# Nanobody replacements against a DUF5615 domain-containing protein

The target is a DUF5615 domain-containing protein from Thermoprotei.

Target sequence: MHRVRLVFDIPCIGFARRYKRVLEAKGIEVIIPSDGVARHDLSLHAYAVSRNAIVVTTDKRFPDPKIVLPMYTKEGKKPKYEKWHTALMKELRRLRAGFNATDKSDPFHY

Starting nanobody, numbered sequentially along the chain: EVQLQASGGGLVQAGGSLRLSCAASGSNFRVYAMAWYRQSPGKERELVAKSSLLRTKIADSVKGRFTISNDAAKNTVDLQMNSLKPEDTAVYYCNAVISYRDDPDGELDQVWGQGTQVTVSS

Computed backbone of the complex, before any changes:
């Protein structure tokens, strides 16, 4: 069973700490990098790649593999952590669905 | 409209190597997974390898010989095929699972490439 590993960029560390137990209960490994690693995008990216992890960030320009959480709501305010949790879980669900998708003509379809 | 462009097929001696490449292009789409399938004459299409941001899967019949890599920034998937055997002879198809940016909560759609012939001679 492949375990999902998430490494959190600096803007998302507060969310990661608050939701760590919730995410881990769902089989998600939560990695909060040291300040030295997180300080530069290239360092964080390299760390995540070496750990086979996905970076959770608010920066759309961050190198893949990443999940981007919205920096602002439609009203221009910072989203509450509940909304970030919902957005993260939706993204993970769609990534899993995409990996598991089958063509109806696929011989491995059940 | 999304199109898959595949390249890298051809004729190779047994024991040789080939690298297949596939790129998804178009507008208004996001890729969730990419895969390689193959079909030999008289047989049904079978999964060779698939990849997403979360994980990869390699078919048992090619494990240890084939490697899949995905470049999400370029929407490309590559299949490195080593130690090729005559039974690997097939048409290889790439596949992408996508959503459309104007319907981000919609059902995921599958797009198929036109296939590329790989022939392994003994």
């Amino acid at each position: 069973m492949h375990r999902v590993r998430l490494v959190f960029d600096i803007p998302c560390i507060g969310f990661a700490r608050r939701y760590k137990r919730v995410l881990e209960a769902k089989g998600i490994e939560v990695i909060i990098p040291s300040d030295g690693v997180a300080r530069h995008d290239l360092s964080l990216h390299a760390y995540a790649v070496s750990r086979n992890a996905i970076v959770v960030t608010t920066d759309k320009r961050f190198p893949d593999p990443k999940i981007v959480l919205p920096m602002y709501t439609k009203e221009g305010k910072k989203p509450k952590y509940e909304k970030w949790h919902t957005a993260l879980m939706k993204e993970l669900r769609r990534l899993r669905a995409g990996f598991n998708a089958t063509d109806k003509s696929d011989p491995f379809h059940y | 409209e999304v199109q898959l462009q595949a390249s890298g097929g051809g004729l190779v001696q047994a024991g040789g190597s080939l690298r297949l490449s596939c790129a998804a292009s178009g507008s208004n789409f996001r890729v969730y997974a990419m895969a390689w399938y193959r079909q030999s004459p008289g047989k049904e299409r079978e999964l060779v390898a698939k990849s997403s941001l979360l994980r990869t899967k390699i078919a048992d019949s090619v494990k240890g010989r084939f490697t899949i890599s995905n470049d999400a920034a370029k929407n490309t998937v590559d299949l490195q095929m080593n130690s090729l055997k005559p039974e690997d002879t097939a048409v290889y198809y790439c596949n992408a699972v996508i959503s459309y940016r104007d319907d981000p909560d919609g059902e995921l759609d599958q797009v198929w490439g036109q296939g590329t012939q790989v022939t392994v001679s003994s």

Every structure and outcome here comes from computation, not from measurement.

## Trial 1: R55G

Would I regret ordering R55G? No, it is predicted to improve binding.

In the binder's CDR2 loop, R55 rests against the target's H2 and F99, which glycine only grazes. Elsewhere, binder Y32 gains a hydrogen bond to target E91. Removing the side chain may relieve crowding or let the loop bend more comfortably. R55G joins the parent sequence, the best design so far.

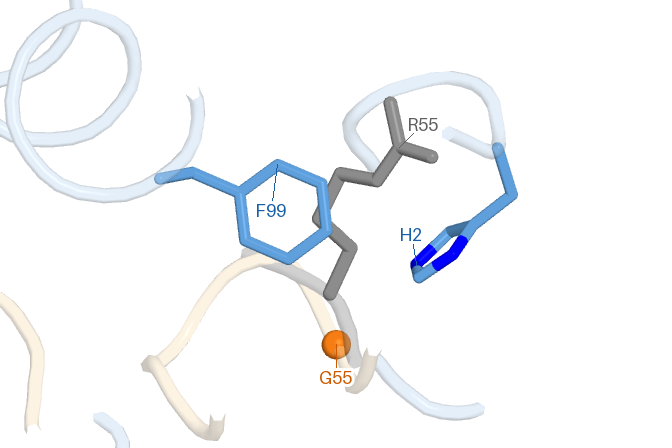
R55G near target H2 and F99, with the old side chain gray, the new residue orange and the target's residues blue. Here and below, any dashes link polar atoms that lie close in one sampled model; some don't hold up in repeat predictions, and the text doesn't count them.

## Trial 2: A33H and K50H

Do A33H and K50H damage binding to the target? They do; modelled binding suffers.

In CDR1, A33 sits against target G98, whereas histidine reaches L95 and the backbone of R94. In CDR2, K50 hydrogen-bonds to the target backbone at G98, F99 and A101, and the shorter histidine loses these bonds. The binder also shifts position. Either replacement could be responsible, and neither is kept.

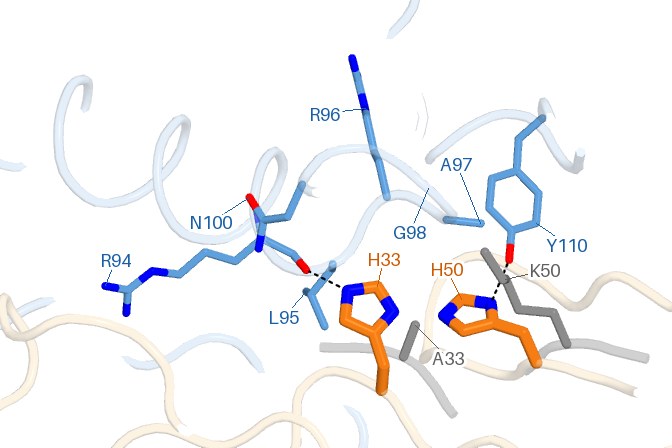
A33H and K50H beside the target stretch from R94 to G98.

## Trial 3: Y32Q and G55E

Are Y32Q and G55E expected to increase affinity? No, a decrease is expected.

The CDR1 residue Y32 lies against target E91, R94 and L95 and hydrogen-bonds to E91, while glutamine hardly reaches this helix. Glutamate at binder position 55 puts a side chain back against target F99. Both the lost ring and the lost glycine are plausible costs, and the parent sequence stays.

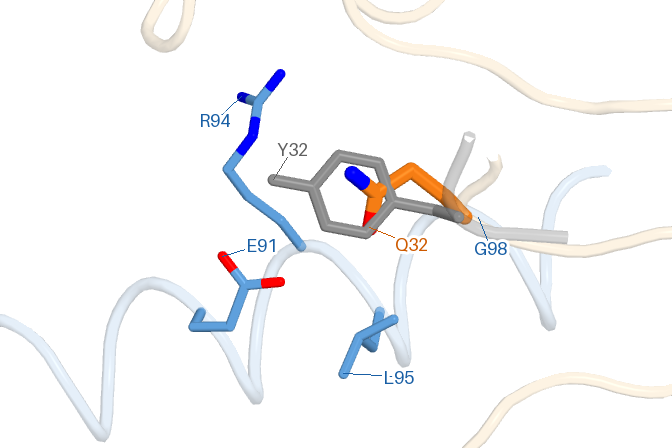
Y32Q with target E91, R94, L95 and G98.

## Trial 4: G55L

Is G55L a replacement I'd regret? Probably; predicted binding gets far worse.

Leucine gives CDR2 hydrophobic contact with target M1 and F99 that glycine cannot supply. However, binder Y32 loses its packing against target E91, and binder A33 against target G98. Bulk here seems to disturb how CDR1 sits, so glycine stays.

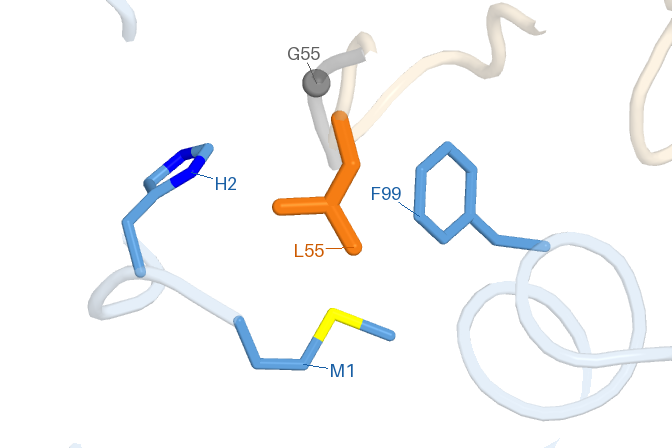
G55L with target M1, H2 and F99.

## Trial 5: Y32W

Does Y32W harm binding? It doesn't; computed binding is about the same.

Tryptophan covers the same target residues as tyrosine, E91, R94 and L95, without the hydrogen bond to E91. This suggests that a broad ring against the helix matters more than that particular bond. The parent sequence keeps Y32.

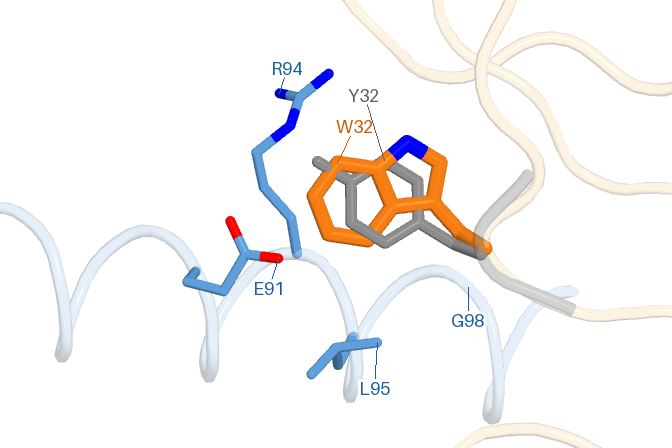
Y32W beside target E91, R94, L95 and G98.

## Trial 6: D105Y

Is D105Y expected to raise affinity? No, little change is expected.

In CDR3, D105 forms a salt bridge with target K90. Tyrosine gives up the charge pairing and leans on the same lysine, whose long hydrocarbon stem can support a ring. One interaction may compensate for the other. The replacement is not carried forward.

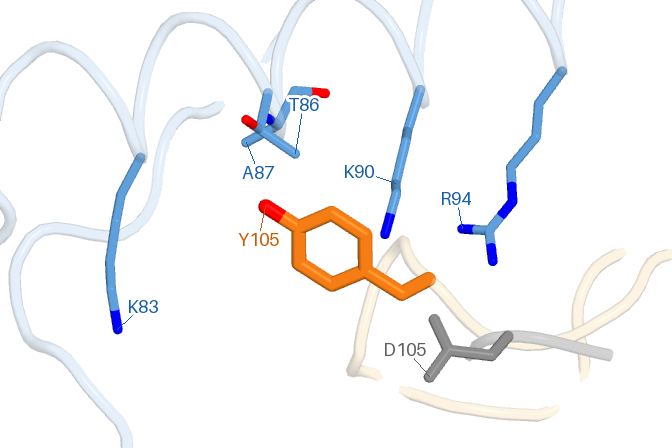
D105Y near target K90, with T86, A87 and R94 also drawn.

## Trial 7: Y32M and L53F

Would I regret ordering Y32M with L53F? Probably; binding is predicted to weaken.

Methionine at binder position 32 still meets target R94 and L95 but lets go of E91. In CDR2, L53 touches target I54, P65 and L95, while the larger phenylalanine keeps only I54. The ring may fit poorly there, although its effect cannot be separated from that of Y32M. Both are dropped.

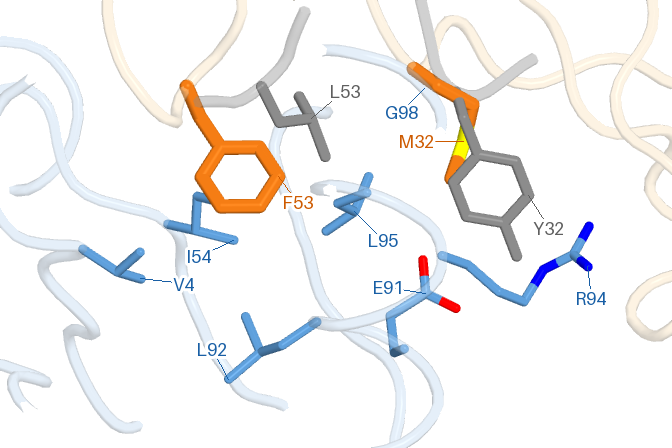
Y32M and L53F among target residues including I54, E91, R94 and L95.

## Trial 8: G106Y and Q110E

Do G106Y and Q110E damage binding? They do, according to the prediction.

Both sit in CDR3. Tyrosine preserves glycine's backbone hydrogen bond to target R94 and adds packing there. Glutamate loses the bond that Q110 makes to the backbone of target T102, perhaps because it lacks glutamine's hydrogen-donating amide. The salt bridges from binder R45 and D105 to target D103 and K90 also disappear. Neither replacement can be blamed alone, and the parent sequence stands.

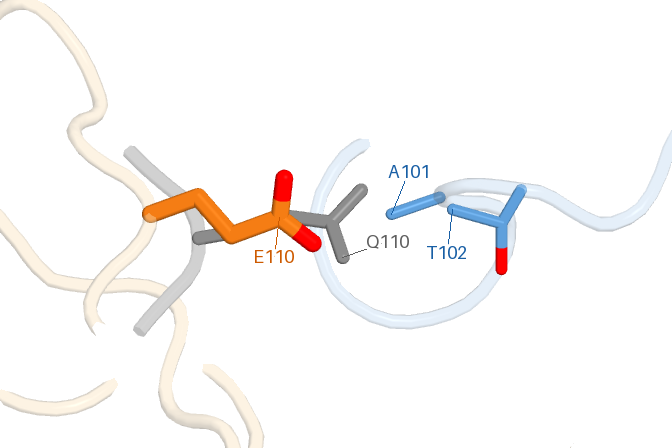
Q110E beside target A101 and T102.

## Trial 9: L53A

Is L53A expected to increase affinity? Yes, an increase is expected.

Alanine keeps leucine's contact with target I54 and gives up P65 and L95. Next door, binder L54 gains a backbone-to-backbone hydrogen bond with target H2 and packing against M1. A smaller side chain may let CDR2 settle against the target's N-terminus. The parent sequence now carries R55G and L53A.

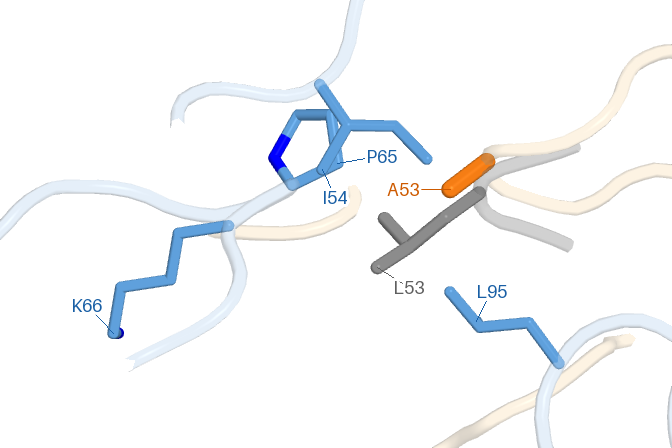
L53A with target I54, P65, K66 and L95.

## Trial 10: L54Y and P104I

Is L54Y with P104I an order I'd regret? Probably; modelled binding gets far worse.

Binder L54 nestles against target M1, L95 and R96, with its backbone bonded to H2. Tyrosine instead meets target V4, R96 and F99 and loses that backbone pairing. In CDR3, isoleucine keeps proline's backbone bond to target R94 and adds contact with K90. The binder shifts, possibly to accommodate the extra bulk, and neither replacement is kept.

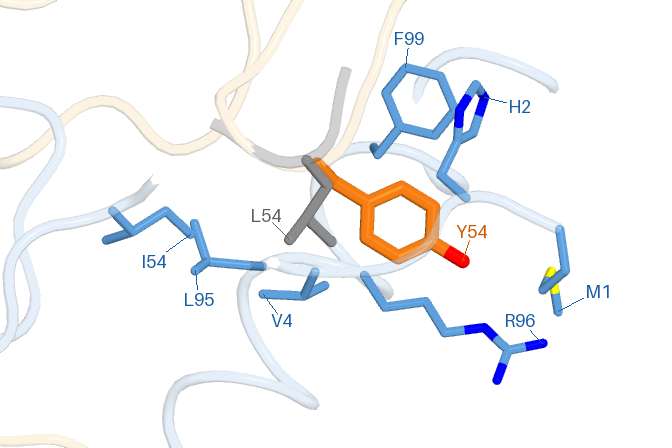
L54Y among target M1, H2, V4, I54, L95, R96 and F99.

## Trial 11: G55M

Does G55M hurt binding? It does; predicted binding suffers badly.

Methionine presses against target H2 and F99, which glycine only brushes. Meanwhile, binder Y32 loses its hold on target E91, and binder A33 on target G98. The resemblance to G55L suggests that even a flexible side chain here unsettles CDR1. Glycine stays.

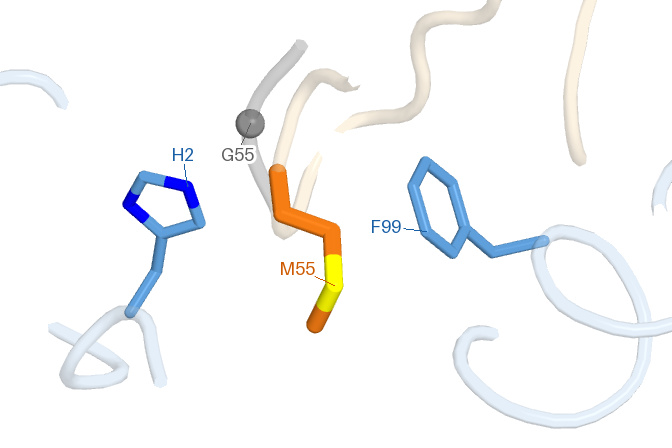
G55M beside target H2 and F99.

## Trial 12: L108F

Should L108F be expected to raise affinity? No, it is predicted to stay about level.

In CDR3, L108 lies against target R94 and A97. Phenylalanine extends that coverage to G98, where the absence of a side chain leaves room for a flat ring. Losses elsewhere may cancel the gain, including the hydrogen bonds from binder R30 and Y32 to target K66 and E91. The parent sequence is unchanged.

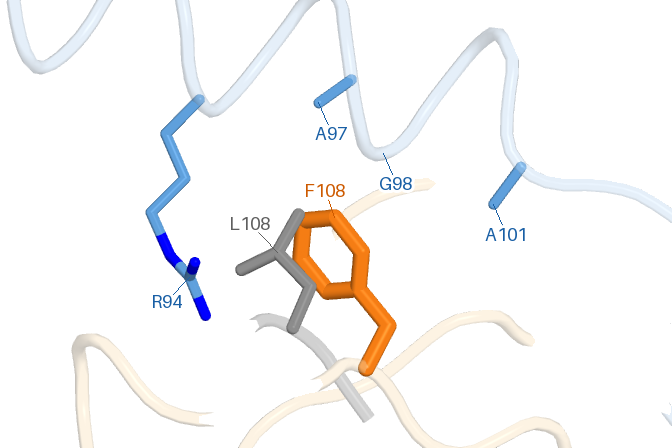
L108F with target R94, A97, G98 and A101.

## Trial 13: L54Y and P104E

Would I regret ordering L54Y with P104E? Probably; computed binding gets worse.

Tyrosine spreads over target H2, V4, L95, R96 and F99 and hydrogen-bonds to R96, but again loses leucine's backbone pairing with H2. Glutamate at binder position 104 retains the backbone bond to target R94 and adds a salt bridge with K90. L54Y is common to this trial and trial 10, which makes it a suspect, though it is not tested alone. The pair is set aside.

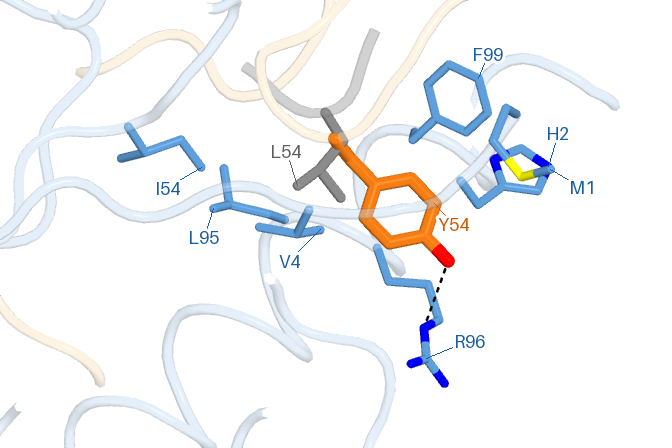
L54Y with target residues including H2, V4, L95, R96 and F99.

## Trial 14: I98V

Does I98V damage binding? It doesn't; predicted binding holds steady.

Neither isoleucine nor valine at this CDR3 position makes lasting contact with the target. Both are branched and hydrophobic, so removing one carbon probably changes little in the loop. The parent sequence keeps I98.

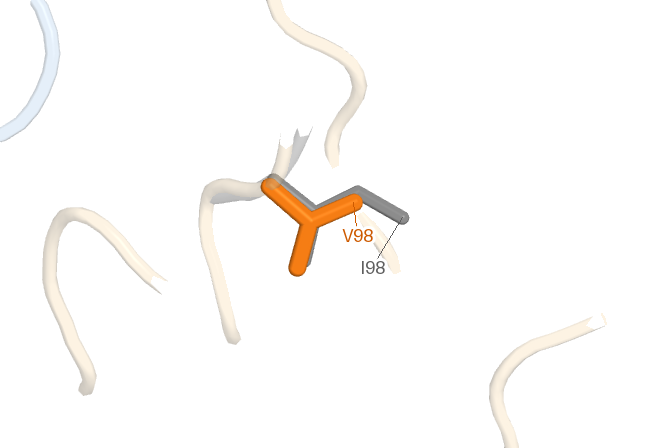
I98V, with no target residue near enough to draw.

## Trial 15: G106Q

Is G106Q expected to increase affinity? No, essentially no change is expected.

This CDR3 position hydrogen-bonds to target R94 through its backbone, which glutamine can do as well as glycine. New contacts from binder S99 to target R94 and from binder A53 to target P65 bring no evident benefit. G106 remains.

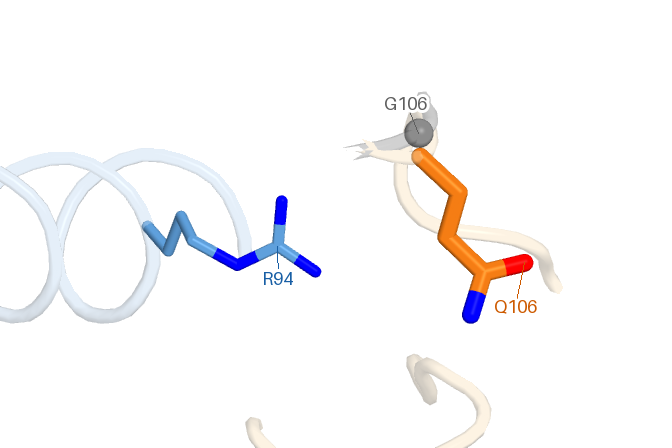
G106Q beside target R94.

## Trial 16: S52D and D105G

Are S52D and D105G replacements I'd regret? Probably; predicted binding is far worse.

In the parent sequence, S52 of CDR2 skims target F99, and D105 of CDR3 pairs with target K90. The variant cannot be placed reliably on the target, so its contacts offer no explanation. A charge beside the hydrophobic F99 could be costly, as could a looser CDR3 without its salt bridge. Both are discarded.

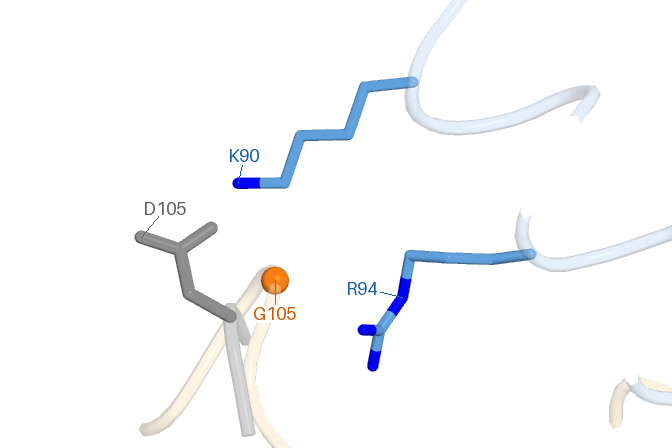
D105G near target K90 and R94, with the variant overlaid on the parent sequence's pose.

## Trial 17: Y32F and L108P

Do Y32F and L108P harm binding? They do; modelled binding falls sharply.

Phenylalanine at binder position 32 stays against target R94 and L95 but, lacking a hydroxyl, loses tyrosine's hydrogen bonds to E91 and R94. Proline abandons leucine's contacts with target R94 and A97 and may distort CDR3. The binder moves on the target. The damage cannot be apportioned, and neither replacement is kept.

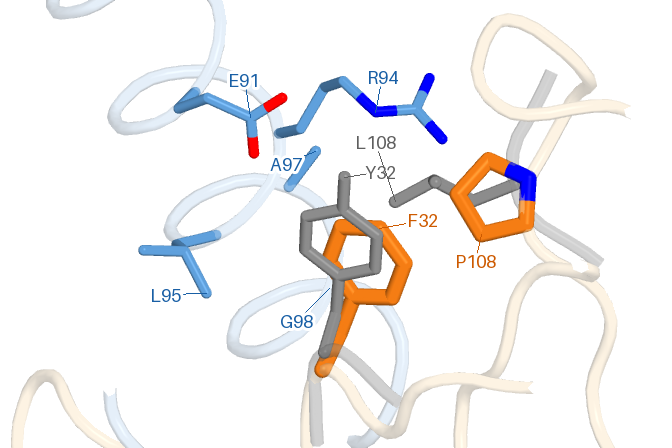
Y32F and L108P with target E91, R94, L95, A97 and G98.

## Trial 18: S52G and L108F

Are S52G and L108F expected to increase affinity? Yes, an increase is expected.

Glycine, like serine, has little contact with target F99, and phenylalanine again adds target G98 to R94 and A97. Binder Y32 lets go of target E91, but binder Y32, A33 and A53 gain packing against target G98, F99 and L95, respectively. Since L108F alone is neutral in the same parent sequence, S52G appears to make the difference, by itself or together with the ring. It may let CDR1 and CDR2 sit closer. Both replacements are kept.

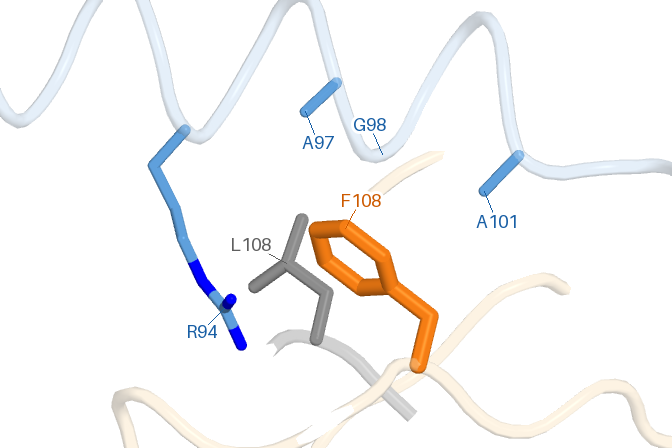
L108F beside target R94, A97, G98 and A101.

## The resulting design

The best design overall carries S52G, L53A, R55G and L108F. Its predicted binding is far better than that of the starting nanobody, with moderate confidence in the modelled interface.

Final sequence: EVQLQASGGGLVQAGGSLRLSCAASGSNFRVYAMAWYRQSPGKERELVAKSGALGTKIADSVKGRFTISNDAAKNTVDLQMNSLKPEDTAVYYCNAVISYRDDPDGEFDQVWGQGTQVTVSS

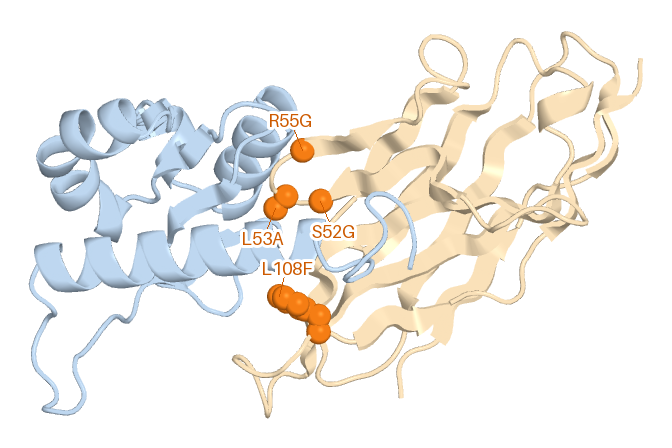
The whole final complex, with the target pale blue, the binder pale orange and the replacements at 52, 53, 55 and 108 as orange spheres.

## What this target wants from a binder

The predictions favor a close fit around the target helix from K90 to F99. Binder position 32 suits tyrosine or tryptophan against target R94 and L95, and position 108 suits leucine or phenylalanine against target R94 and A97. Binder L54 supplies a hydrophobic side chain between that helix and the target's N-terminus. Around it, small residues are favored: alanine at 53, glycine at 55 and, at least alongside F108, glycine at 52.

Polar contacts frame this packing. Binder K50 and Q110 offer hydrogen-bonding side chains to the target backbone, while positions 104 and 106 engage target R94 through their own backbones. Binder R30 and D105 pair with target E91 and K90, although tyrosine serves about as well at 105.

The predictions argue most clearly against bulk at binder position 55. With less certainty, because these replacements come in pairs, they also disfavor aromatic rings at 53 and 54, aspartate at 52, proline at 108, glutamine, methionine or phenylalanine at 32, histidine at 33 or 50, and glutamate at 110. Extra contact at one residue often comes with losses elsewhere, and each predicted gain here involves making a CDR2 side chain smaller.